Designing a minibinder for a DUF5655 domain

The target is a DUF5655 domain-containing protein from Eubacteriales.

Target sequence: MDVLRFFDRRPRELELYQAFAAKVLAARPDTHIRVLKSQITLENRHGFAFVSLPRRKVGEPSVVVSIGLPYRISSPRIWMAVEPYPNRWTHHLLLSDETQLDAELMGWITEAAAFAAAK

Starting binder sequence: SKYNVDEEDLDQFKGAFIPLMDEYSPDSPEMIEALVSLEEQYGPEVMGKAIAEMIKDFEGEELAAIREIARRRSKKSPSFKKALEEFLRE

The predicted pose of the binder on its target:
């Protein structure tokens, strides 16, 4: 499976993913990317971020970015958060525009990458 | 399938679960605790469908890990086992 097939007939979602991935790789060039049937994994020693497609209508072309942190982010940008066990939070964000790839999001990605690397 | 599984719950389950697979072996206390908690949060039907889909999506060592996780959880949760078997037949 490759990125083009993952985003088949979804050109806007592909652009959003490529912008996201380019920023992550620029900051963290040792990031490894695995493309699965239903999601894309960005990893160092472990997966620290995931990209998937929304399965329900969200109003405009978007991708879902998911990140793991040892705490819950308190921000309206967090679409949903799940704590499968204490001090382990998976956050889901919608990415619909490149301006959302800002210092705040990239800061959370940096924290998630450090958390994954320390395991 | 007669199960009415919310697609958003399915995506959330997968997004929470896959990072755990990177962190923990199928038999670790952390994985076991997380699966109990995720089943409580989403229900056995969401978990069953999510894992059935991941069995179709993953290969190699990752597939082996998912199958072992499913086998272990099925011993502890008859509801999950029933849902998983139903979705695997689809």
């Amino acid at each position: 499976m490759d990125v083009l097939r993952f985003f088949d007939r979804r050109p806007r979602e592909l652009e959003l993913y490529q912008a996201f991935a380019a920023k992550v790789l620029a900051a963290r060039p040792d990031t490894h990317i695995r493309v699965l049937k239903s999601q894309i994994t960005l990893e160092n020693r472990h997966g620290f971020a995931f990209v998937s497609l929304p399965r329900r209508k969200v109003g405009e072309p978007s991708v879902v970015v998911s990140i793991g942190l040892p705490y819950r982010i308190s921000s309206p940008r967090i679409w949903m958060a799940v704590e499968p066990y204490p001090n382990r939070w998976t956050h889901h964000l919608l990415l619909s525009d490149e301006t959302q790839l800002d210092a705040e999001l990239m800061g959370w990605i940096t924290e998630a990458a450090a958390f994954a690397a320390a395991k | 399938s007669k199960y009415n599984v919310d697609e958003e719950d399915l995506d959330q389950f997968k997004g929470a679960f896959i990072p755990l697979m990177d962190e923990y072996s199928p038999d670790s206390p952390e994985m076991i605790e997380a699966l109990v908690s995720l089943e409580e949060q989403y229900g056995p039907e969401v978990m069953g469908k999510a894992i059935a889909e991941m069995i179709k999506d993953f290969e190699g060592e990752e597939l082996a890990a998912i199958r072992e996780i499913a086998r272990r959880r099925s011993k502890k949760s008859p509801s999950f086992k029933k849902a998983l078997e139903e979705f695997l037949r689809e």

Every structure here is computed, and each change in binding reflects how a prediction model rates the interface, not a measurement.

We begin with E23Q/D57E, and predicted binding is far weaker. In the starting binder, Glu23 forms salt bridges with the target's Arg88 and Lys119, while Asp57 hydrogen bonds to its Lys37 and Ser38. Glutamine removes a charge and glutamate lengthens a side chain, but the model cannot place this candidate reliably, so we cannot say which matters. We keep the starting design.

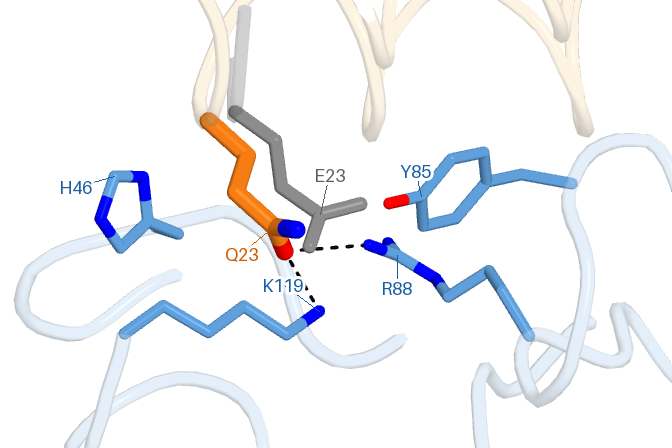
E23Q near the target's His46, Tyr85, Arg88 and Lys119, with the old side chain gray, the new one orange and target residues blue. These views use one predicted model apiece and draw its polar contacts as dashes; the text counts only contacts that most of the models share.

Next comes K14F/E62K, which the calculation strongly disfavors. Phenylalanine removes a positive charge beside the target's Arg55, but Lys62 reverses the charge that paired with the target's Arg34. That reversal is a plausible cost, though again there is no trustworthy placement to inspect.

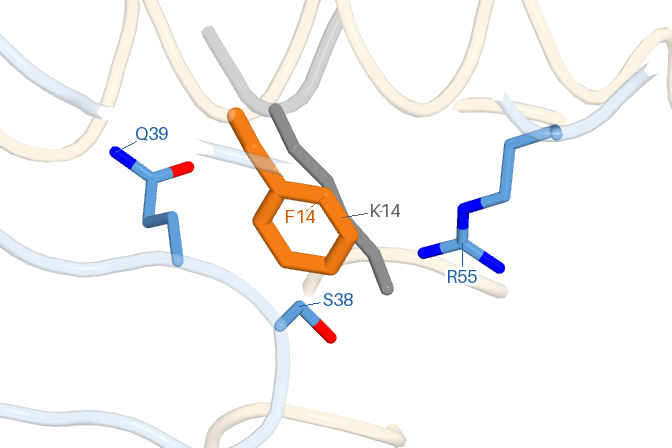
K14F with the target's Ser38, Gln39 and Arg55.

With K14Y/F58L, predicted binding is stronger. In the binder's first helix, Tyr14 lies against the target's Arg55, replacing like charges with a ring that suits arginine's flat end. Leu58, in a loop, touches the target's Lys37, where phenylalanine touched Leu36. The binder's Asp11 also gains a salt bridge to Arg56, while its Glu62 loses the one to Arg34. We cannot divide the credit, and both mutations enter the working design.

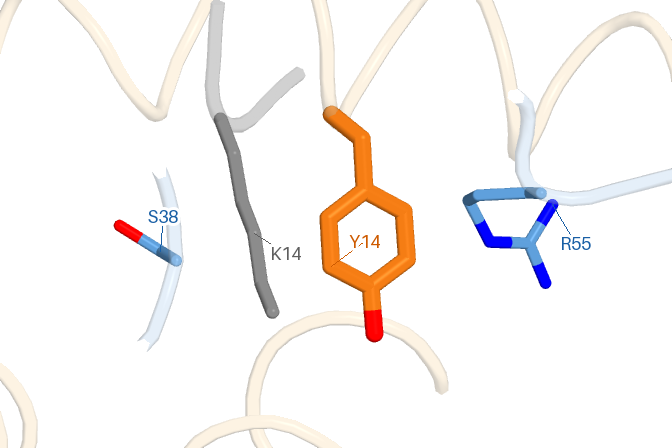
K14Y with the target's Ser38 and Arg55.

Y24F/E33R is computed to be favorable. Both positions face the target's Tyr85. Phe24, in a loop, keeps the ring contact but gives up a hydrogen bond, and Arg33, in the second helix, only grazes Tyr85. The binder's Gln12 picks up the target's Val82, but these contacts do not readily explain the gain. We carry both mutations forward.

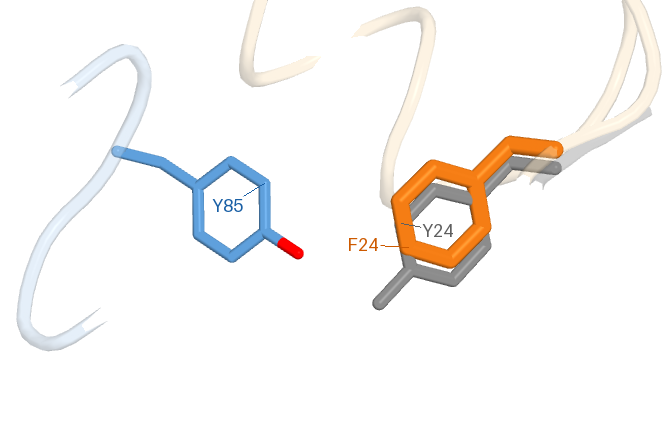
Y24F with the target's Tyr85.

For E7K/E23P, the prediction is much weaker binding. The binder's Glu7 paired with the target's Arg55, and its Glu23 with Arg88 and Lys119. Neither replacement holds a lasting contact, and the binder settles differently. Lysine brings a positive charge toward arginines, and proline can disrupt a helix as well as removing an acid, so either could be responsible.

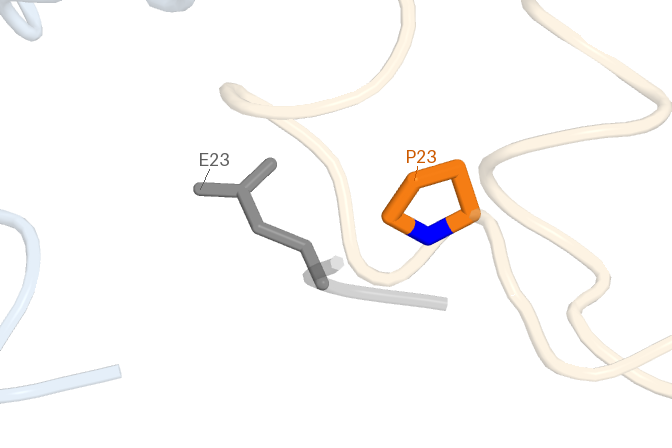
E23P, with the old binder overlaid on the new pose and no target residue near enough to draw.

Now consider D22G, which the calculation strongly favors. Asp22, in the first helix, formed a salt bridge with the target's Arg34, but also sat against Thr41 and Phe50, close to the negative Glu43. Glycine hydrogen bonds to Arg34 through its backbone instead. Its binder neighbors gain contacts: Pro19 with Thr90, Leu20 with Tyr85, and Glu23 with His46. Removing the side chain probably relieves repulsion and lets the helix nestle in, even as the binder's Glu7 and Leu10 lose their hold near Arg55. Gly22 joins the working design.

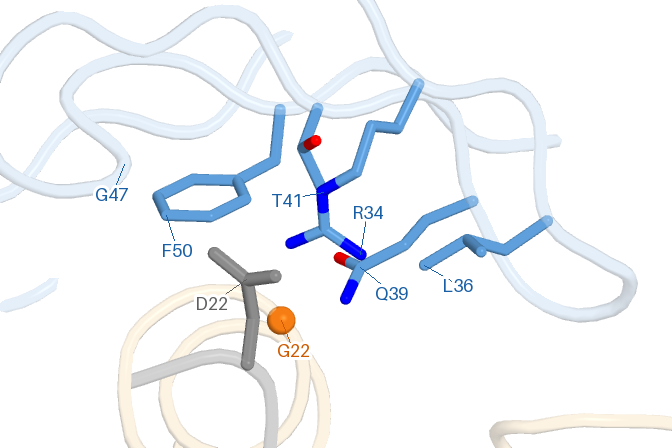
D22G with the target's Arg34, Thr41, Gly47 and Phe50.

D11M/Y14S is predicted to be very harmful. The binder loses Asp11's salt bridges to the target's Arg55 and Arg56, along with Tyr14's ring against Arg55. It moves, with Met11 reaching the target's Val64 and Trp79, and the backbone hydrogen bonds from its Gly15 to His92 and Ile18 to Gln39 disappear. New hydrophobic contacts apparently cannot replace that arrangement.

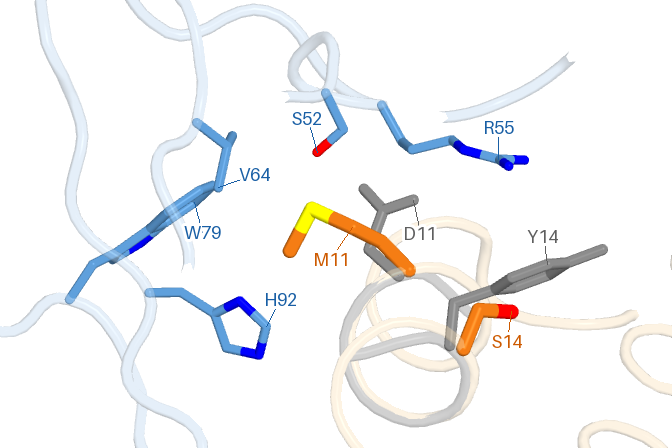
D11M/Y14S, with the old binder overlaid on the new pose, and the target's Arg55, Val64, Trp79 and His92.

Q12W makes predicted binding much weaker. Gln12 rested on the target's Val82, and tryptophan covers Met80 as well. Yet the binder's Leu20, Phe24 and Glu62 lose contacts with Tyr85, His46 and Ser38, respectively. Perhaps the bulky ring disturbs how the rest of the binder sits.

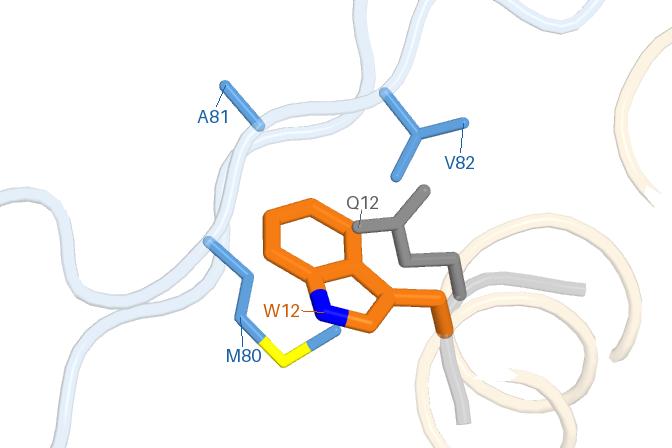
Q12W with the target's Met80, Ala81 and Val82.

Q12V/S37Y leaves predicted binding about the same. Val12 keeps the contact with the target's Val82. In the second helix, Tyr37 spreads over the target's Pro84, Tyr85 and Pro86, but the hydrogen bonds from the binder's Ser37 and Gln41 to that loop's backbone are gone. Gains and losses may cancel, and we leave the working design alone.

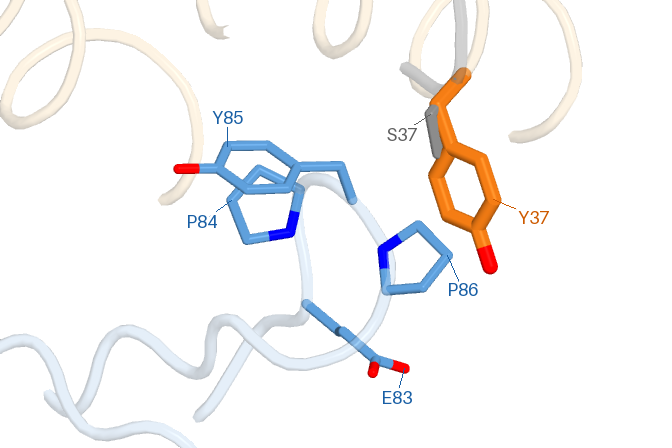
S37Y with the target's Glu83, Pro84, Tyr85 and Pro86.

The pair G22F/E59R is computed to be highly unfavorable. Phe22 presses against the target's Arg34, Thr41 and Phe50, and the binder is displaced, losing Gly15's hydrogen bond to His92. Arg59 also abandons the salt bridge that Glu59 made with the target's Arg5. Crowding at position 22 would fit what we saw with glycine, but the charge reversal may contribute too.

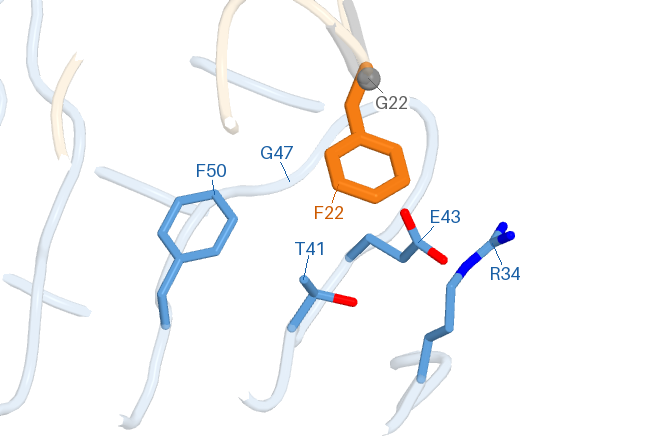
G22F, with the old binder overlaid on the new pose, and the target's Arg34, Thr41, Glu43 and Phe50.

With Y42T, predicted binding is weaker. Tyr42, in the second helix, only brushed the target's Val82, and threonine makes no persistent contact. So small a loss hardly explains the result; the ring may also support the binder's own fold.

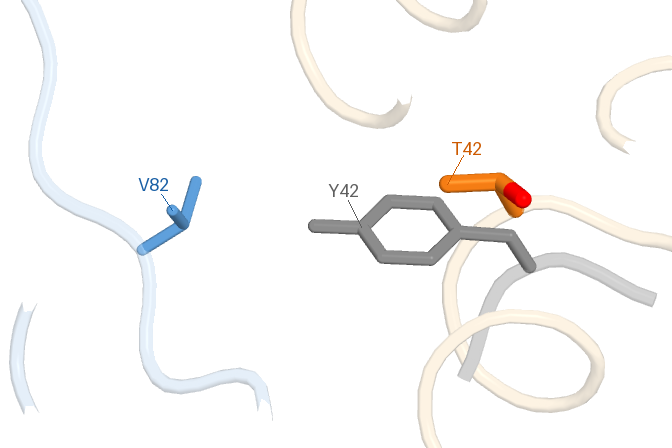
Y42T with the target's Val82.

The calculation heavily disfavors M21Y/R33V. The binder's Met21 had no regular contact with the target, and tyrosine just reaches its Leu36. Val33 makes less contact with the target's Tyr85 than arginine did, and the binder's Glu61 loses a salt bridge to Arg34. A bulkier residue at 21, or valine's poor fit in helices, might unsettle the binder.

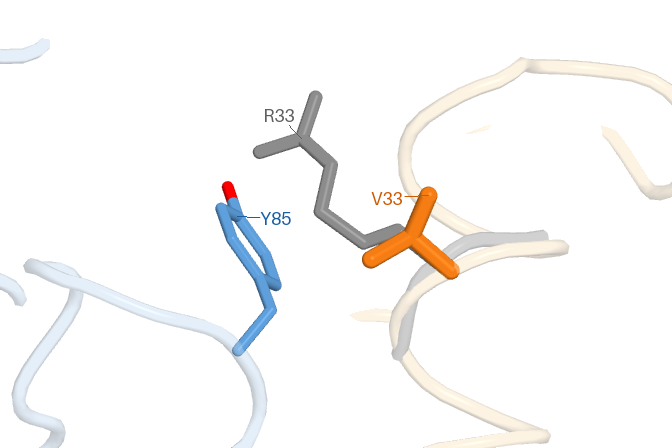
R33V with the target's Tyr85.

R33N/E59D is predicted to be harmless, though no improvement. Asn33 only skims the target's Tyr85, and Asp59 stays against Lys37 while losing the salt bridge to Arg5. Neither the fuller Tyr85 contact nor that bridge seems essential, which suggests that losing them does not by itself explain the earlier setbacks. We stay with Arg33 and Glu59.

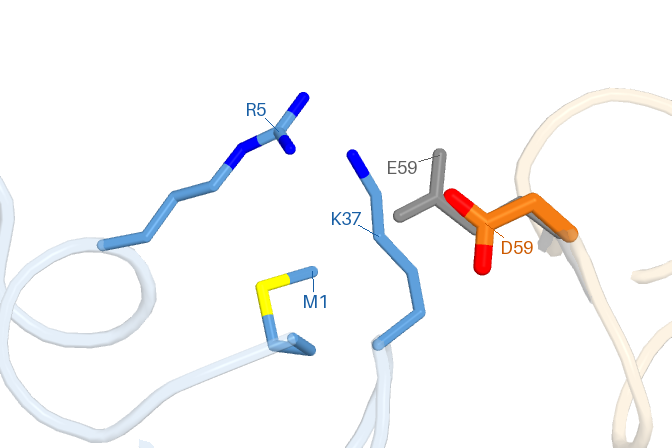
E59D with the target's Met1, Arg5 and Lys37.

Under L20R/E59Y, predicted binding falls sharply. The binder's Leu20 nestled against the target's Pro84 and Tyr85. Arginine keeps Pro84 and hydrogen bonds to Thr90, but loses Tyr85, and the binder's Gly22 lets go of Arg34. Tyr59 still touches the target's Lys37, without the bridge to Arg5. A charge in leucine's hydrophobic spot is the likelier problem, although it is not tested alone.

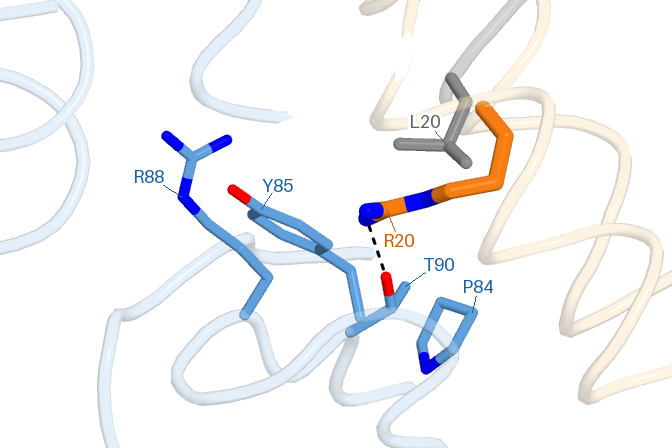
L20R with the target's Pro84, Tyr85, Arg88 and Thr90.

Q12K makes essentially no difference to predicted binding and is not kept. Lysine touches the target's Met80 and Val82, just as tryptophan did. Taken with glutamine and valine, this suggests that position 12 accepts varied chemistry but not a large, rigid ring.

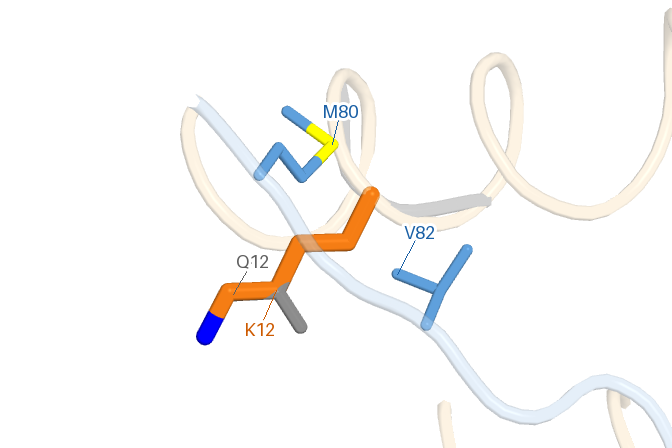
Q12K with the target's Met80 and Val82.

L10F is computed to be neutral. Phe10 leans on the target's Arg55, which leucine scarcely reached, but the binder's Pro19, Leu20 and Leu58 lose contacts with Thr90, Tyr85 and Lys37, respectively. These changes may offset each other, and Leu10 stays.

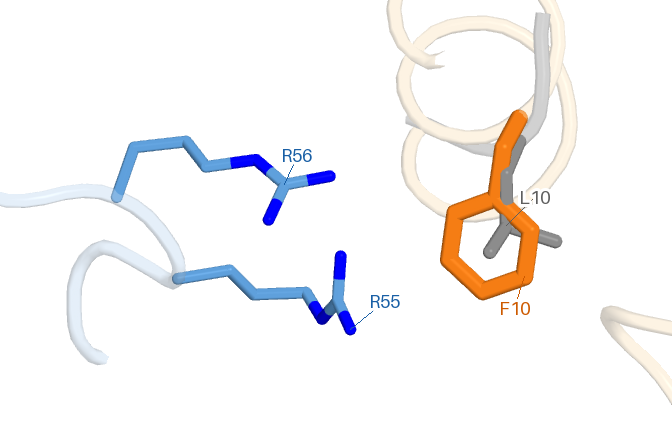
L10F with the target's Arg55 and Arg56.

The best design overall therefore carries K14Y/D22G/Y24F/E33R/F58L. Its predicted binding is far stronger than at the start, and its interface is modelled with confidence.

Final binder sequence: SKYNVDEEDLDQFYGAFIPLMGEFSPDSPEMIRALVSLEEQYGPEVMGKAIAEMIKDLEGEELAAIREIARRRSKKSPSFKKALEEFLRE

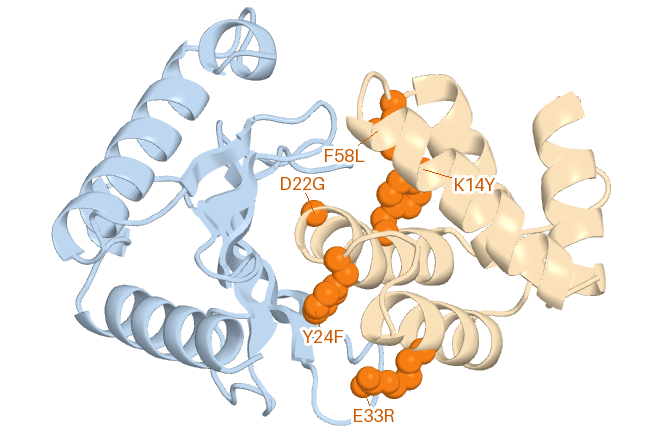
The final complex, with the target pale blue, the binder pale orange and side chains that differ from the start as orange spheres.

So what does this target want? The predictions favor a first helix that lies close, with backbone hydrogen bonds from the binder's Gly15, Ile18 and Gly22 to the target's His92, Gln39 and Arg34. Glycine at 22 is the clearest gain from a single mutation. The favored designs keep acids at 11 and 23, facing the target's Arg55/Arg56 and Arg88/Lys119, tyrosine at 14 against Arg55, and leucine at 20 against Pro84 and Tyr85, although all of that evidence comes from paired mutations. They also retain Tyr42, and Glu61 and Glu62 beside the target's Arg34 and Ser38.

The calculations argue directly against tryptophan at binder position 12 and threonine at 42. More tentatively, they discourage bulk at 22, a charge at 20, and positive residues in place of acids that face the target's arginines. Throughout, extra contact at one position brings no predicted benefit when it costs the fit elsewhere.